Scientist: What are we starting from? The target is the 3-hydroxyacyl-[acyl-carrier-protein] dehydratase FabZ from Planctomycetota: MRFTLIDRITDLVPGERIVATKCLSLAEEYLQDHFPLFPVMPGVLMLEAMTQTSAWLIRASEDFMHSVVILHEARNVKYADFVEPGEVLTVTSELVKQEGRLTTFKVKGTVAGNPAVSAKLVLDRYNLGGDEKSSSDRHAIVNSRELFDLLYPEASRV

The starting design is a 64-residue minibinder: MRFRLSLLGIRIDADVPESVSESDVTRAYAALVLGRLGRFDREDAELAEQWLAAHASEGTVEFD

Where does it sit?

Colleague: Its second strand pairs with the target's backbone along His72 to Val77. Its first helix covers the target's Val44 and Leu47, and makes polar contacts with target Glu48 and Tyr79. All structures and outcomes here are computed predictions, untested by experiment.

Scientist: The first trial makes two binder changes, Arg2Phe and Asp15Leu. Would I regret ordering that?

Colleague: Probably; predicted binding gets much worse. Binder Arg2 has no steady target contact, while Asp15 makes a backbone hydrogen bond with target Val77. The variant has no reliable pose, and this trial can't separate the two changes. The start remains our working design.

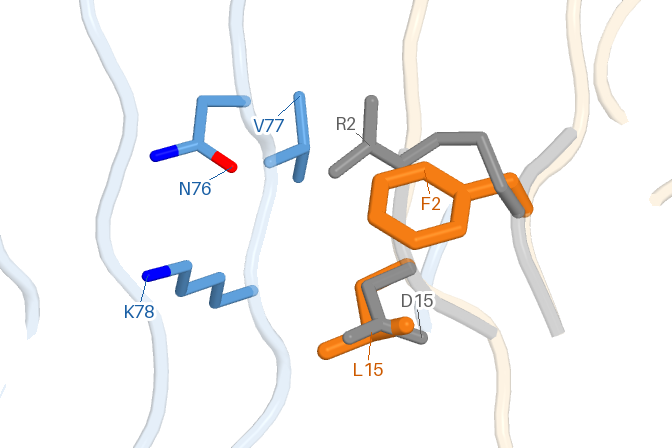
Arg2Phe and Asp15Leu overlaid on the earlier pose near target Asn76, Val77 and Lys78, with old side chains gray, new ones orange and target residues blue. These views use one predicted model apiece and draw its polar contacts as dashes; only those that persist from model to model count as bonds in the text.

Scientist: How does Asp15Leu alone affect the bound state?

Colleague: It's predicted to be destabilised, again without a trustworthy pose. Leucine could make the same backbone bond to target Val77, so that contact doesn't explain it. Perhaps this position prefers a polar side chain.

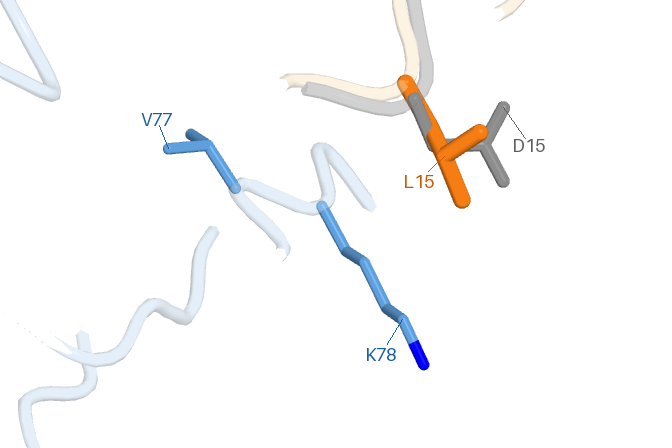
Asp15Leu beside target Val77 and Lys78.

Scientist: If I drop Gly35His with Glu43Ile from the panel, do I miss a better binder?

Colleague: Yes, keep it; it's predicted to bind better. Binder Gly35, in the first helix, has no steady contact, and Glu43, in a loop, only grazes target Met1. Afterwards His35 brushes target Phe3 and Ile43 rests against it. Covering that hydrophobic ring plausibly helps, though neither change can take sole credit. Both enter the working design.

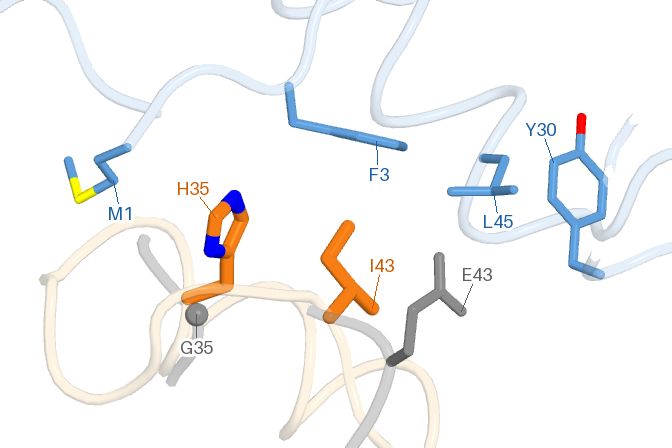
Gly35His and Glu43Ile with target Met1, Phe3, Tyr30 and Leu45.

Scientist: Is Arg2His with Ile10Val something I'd regret ordering?

Colleague: Not really; predicted binding is about the same. Binder position 2 loses a faint contact with target Asn76, and valine leans on target Leu71 as isoleucine does. Elsewhere, binder His35 settles against target Phe3, and binder Arg36 hydrogen-bonds to the target's Val69 backbone. With no clear benefit, neither change is kept.

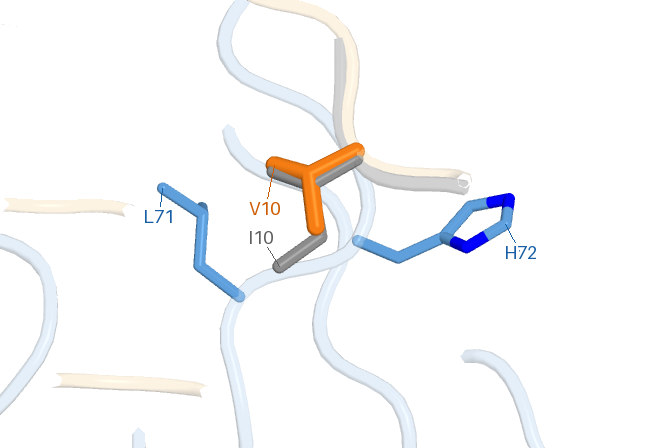
Ile10Val beside target Leu71 and His72.

Scientist: How would you characterise the impact of Ala28Trp on the bound state?

Colleague: The modelled bound state is stabilised. Both side chains reach from the binder's first helix to target Val44, but tryptophan offers more hydrophobic surface, which may cover it better. The extra His35 and Arg36 contacts on the binder recur, though they bring no clear gain in the previous trial. Trp28 joins the working design.

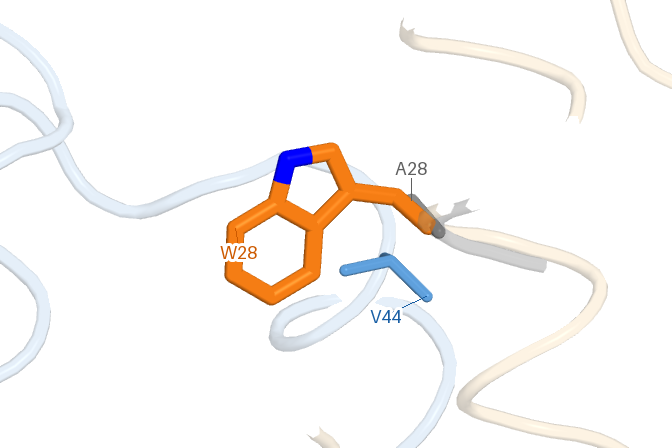
Ala28Trp beside target Val44.

Scientist: I'm tempted to drop Tyr29Phe. Would that mean missing a better binder?

Colleague: No, drop it; predicted binding declines sharply. Binder Tyr29 lies against target Val44 and Leu47, hydrogen-bonding to the target's Val44 backbone and Tyr79. Phenylalanine touches all three but makes neither bond. Since only the hydroxyl is removed, those bonds look important.

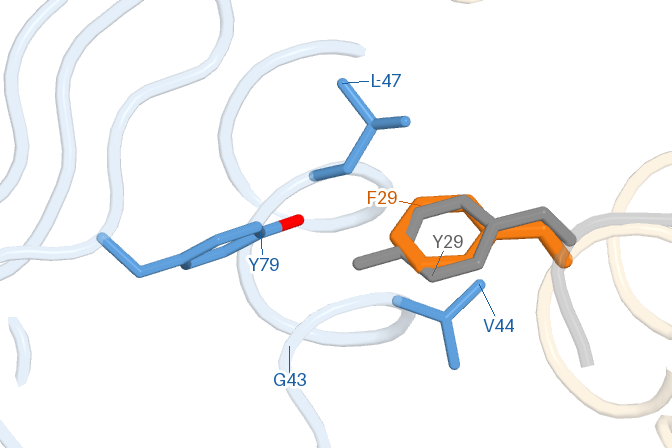
Tyr29Phe among target Gly43, Val44, Leu47 and Tyr79.

Scientist: Would I regret ordering Arg36Gln, binding-wise?

Colleague: No, it greatly improves predicted binding. Binder Arg36 forms a salt bridge with target Glu48 and a hydrogen bond to the target's Val69 backbone. Glutamine instead hydrogen-bonds to Glu48 and to the backbone of target Leu71, and nestles against that leucine. Its shorter, neutral side chain can both donate and accept hydrogen bonds, which apparently suits this spot better than a charge pair. Gln36 goes into the working design.

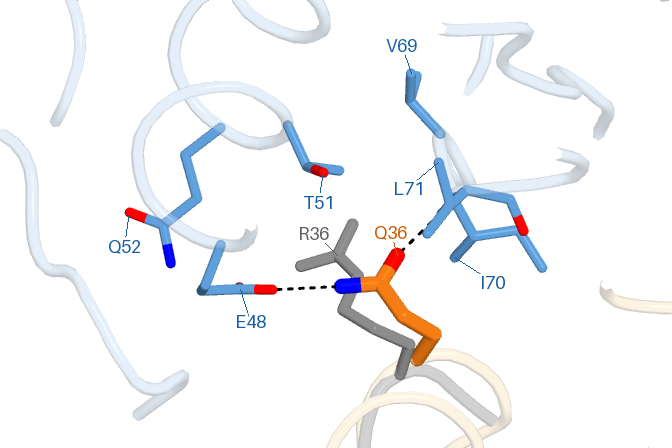
Arg36Gln with target Glu48, Thr51, Gln52, Val69, Ile70 and Leu71.

Scientist: What does Asp41Phe do to the bound state?

Colleague: It's strongly destabilised in the prediction. Asp41, in a binder loop, only skims target Phe3, and phenylalanine finds no steady partner. Binder Arg11, Arg39 and Phe40 gain contacts with target His72, Glu48 and Val68, respectively. However, binder Tyr29 and Gln36 lose their bonds to the target's backbone, and binder Val16 leaves target Tyr79. I infer that the loop change unsettles more valuable contacts than it creates.

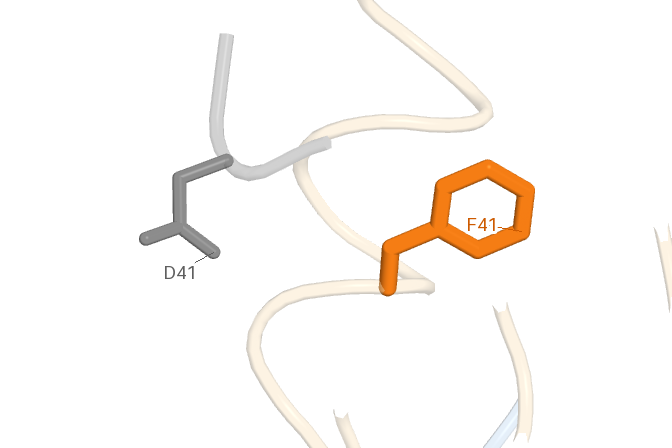
Asp41Phe, with the earlier binder overlaid on the new pose.

Scientist: Would dropping Ile10Tyr with Pro17Asp mean missing a better binder?

Colleague: No; expected binding falls steeply. Binder position 10 shifts from target Leu71 and His72 to Ile70 and Leu71. Binder Pro17 rests on target Tyr79, whereas aspartate barely reaches target Phe82, and binder Val16 loses Tyr79 too. Uncovering that ring could be costly, but so could the bulkier residue at 10.

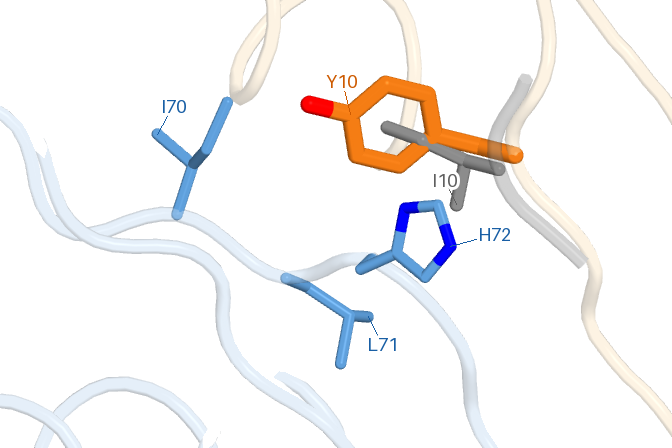
Ile10Tyr beside target Ile70, Leu71 and His72.

Scientist: Is Asp13Leu with Tyr29Gln an order I'd regret?

Colleague: Probably; predicted binding is far weaker, and no dependable pose emerges. Binder Asp13 pairs through its backbone with target Ala74, Asn76 and Val77, while binder Tyr29 supplies its ring and hydroxyl. Given Tyr29Phe, I suspect the lost tyrosine, but either change could contribute.

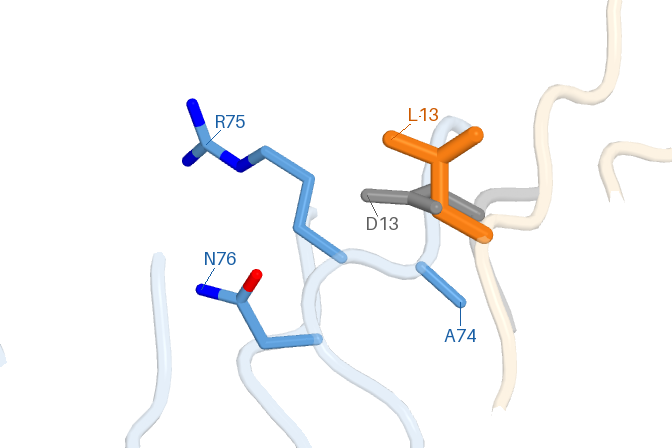
Asp13Leu near target Ala74, Arg75 and Asn76.

Scientist: How would you characterise the bound state with Ile10Val and Arg11Thr?

Colleague: It's essentially unaltered in the model. Binder Val10 still contacts target Leu71 and His72. Thr11 gives up arginine's packing and salt bridge with target Glu73 but retains the backbone bonds to target His72 and Ala74. That suggests the salt bridge is dispensable. The working design stays as it is.

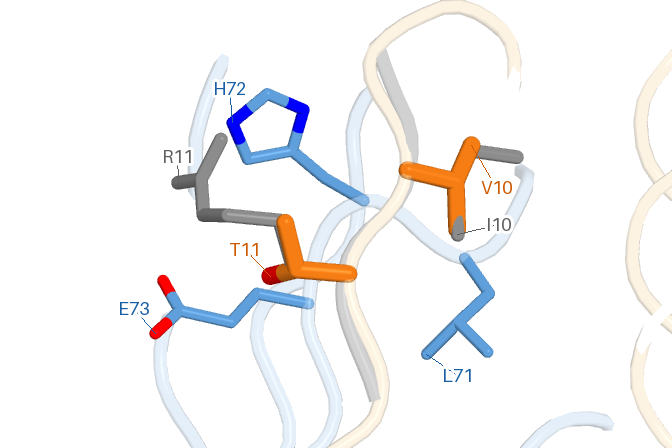
Ile10Val and Arg11Thr along target Leu71, His72 and Glu73.

Scientist: Suppose I drop Asp13Phe. Am I missing a better binder?

Colleague: No, drop it; predicted binding declines. The backbone bonds to target Ala74, Asn76 and Val77 survive, and the ring adds contact with target Glu73 and Arg75. Those charged neighbours may suit aspartate better than a hydrophobic group, so more contact needn't help.

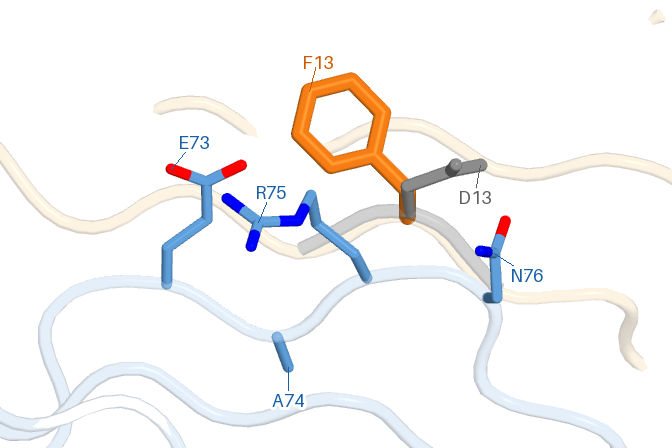
Asp13Phe with target Glu73, Ala74, Arg75 and Asn76.

Scientist: Would I regret ordering Ala14Ile?

Colleague: Probably; modelled binding gets worse. Binder Ala14 sits against target Val77. Isoleucine also reaches target Tyr79, but binder Val16 loses its contact with that ring. The larger side chain may be crowding out its neighbour.

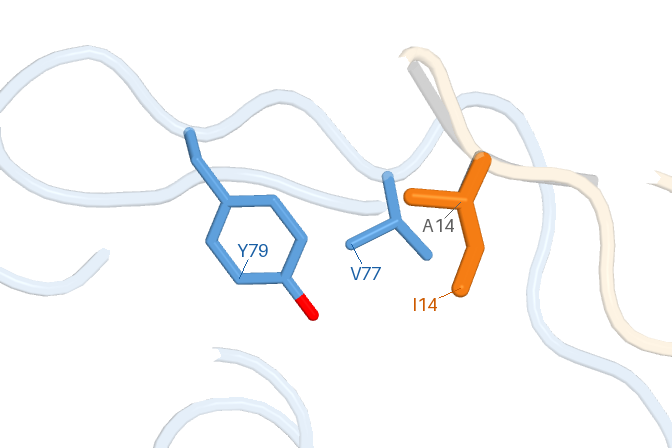
Ala14Ile beside target Val77 and Tyr79.

Scientist: What's the impact of Asp15Gln on the bound state?

Colleague: It's predicted to be about the same, so the change isn't kept. The backbone bond to target Val77 persists. Alongside Asp15Leu on the starting design, this suggests that polarity matters more here than negative charge.

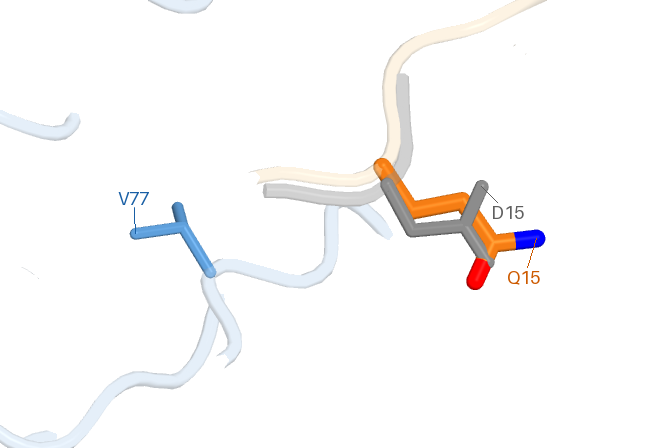
Asp15Gln beside target Val77.

Scientist: I'm tempted to drop Arg11Ile. Would I miss a better binder?

Colleague: No, it's expected to bind about the same. Isoleucine preserves the backbone bonds to target His72 and Ala74 and still touches target Glu73, without the salt bridge. Again, strand pairing seems to be this position's main job. The working design retains arginine.

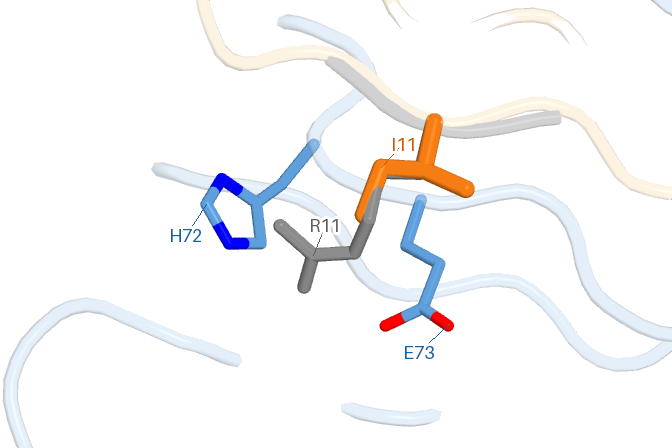
Arg11Ile beside target His72 and Glu73.

Scientist: Is Arg11Ser with Ile43Glu something I'd regret ordering?

Colleague: Probably; predicted binding gets much worse. Binder Ser11 keeps the strand pairing but loses target Glu73. Binder Ile43 fits against target Phe3, Leu45 and Glu48, whereas glutamate gives that up and puts a negative charge near Glu48. Binder Trp28 gains contact with target His34, while binder Val16 loses target Tyr79. Because position 11 tolerates threonine and isoleucine, repulsion and lost packing at 43 are the likelier cause, though serine isn't tried alone.

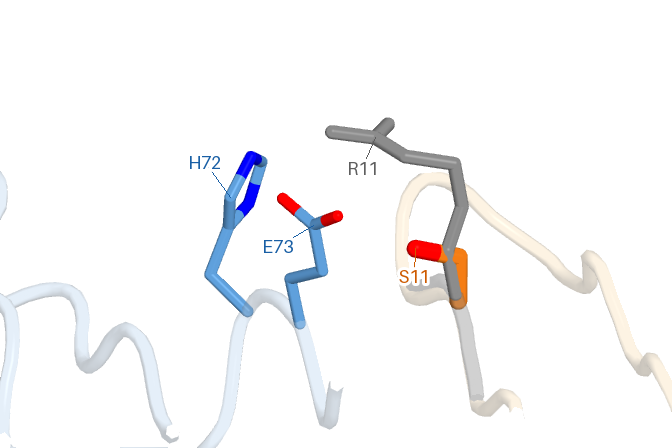
Arg11Ser beside target His72 and Glu73.

Scientist: How would you characterise the impact of Tyr29Leu?

Colleague: The computed bound state is greatly destabilised. Leucine still touches target Val44 but loses target Leu47 and the hydrogen bonds to the target's Val44 backbone and Tyr79. As with phenylalanine, hydrophobicity alone appears insufficient.

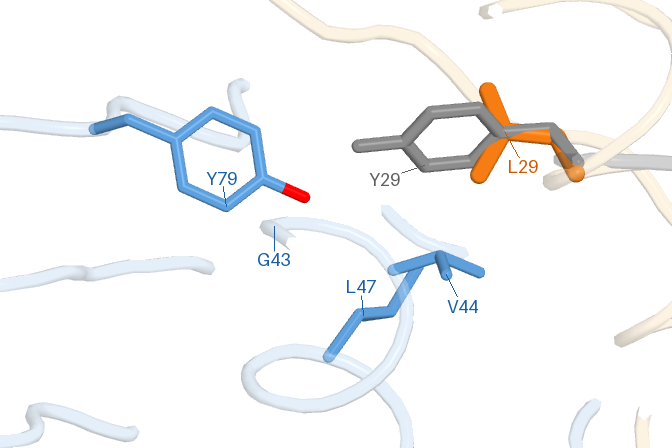
Tyr29Leu among target Gly43, Val44, Leu47 and Tyr79.

Scientist: Which design comes out best overall?

Colleague: The one carrying Ala28Trp, Gly35His, Arg36Gln and Glu43Ile. It's predicted to bind far better than the start, with a confidently modelled interface. Its sequence is: MRFRLSLLGIRIDADVPESVSESDVTRWYAALVLHQLGRFDRIDAELAEQWLAAHASEGTVEFD

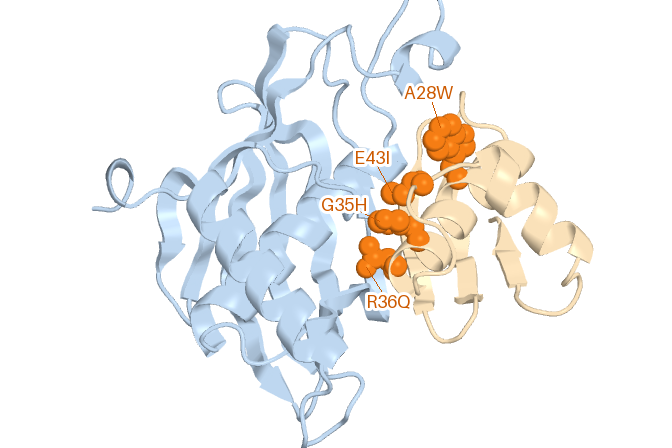
The final complex, with the target pale blue, the binder pale orange and the side chains from Ala28Trp, Gly35His, Arg36Gln and Glu43Ile as orange spheres.

Scientist: So what does this target want from a binder?

Colleague: The predictions favor a strand whose positions 11, 13 and 15 pair with the target's backbone from His72 to Val77. Position 11 tolerates several side chains, while 13 and 15 seem best kept polar. Around them, the binder supplies hydrophobic packing: isoleucine or valine at 10, Ile12, a small Ala14, and Val16 and Pro17 against target Tyr79.

On the binder's helix, they favor bulky Trp28 and Leu32 over target Val44, Tyr29 with its hydroxyl, and neutral Gln36 linking target Glu48 to the Leu71 backbone. Binder His35 and hydrophobic Ile43 together cover target Phe3.

They argue against replacing the binder's Tyr29, putting large hydrophobic residues at 13, 14, 15 or 41, and, less certainly, placing a negative charge at 43 beside target Glu48.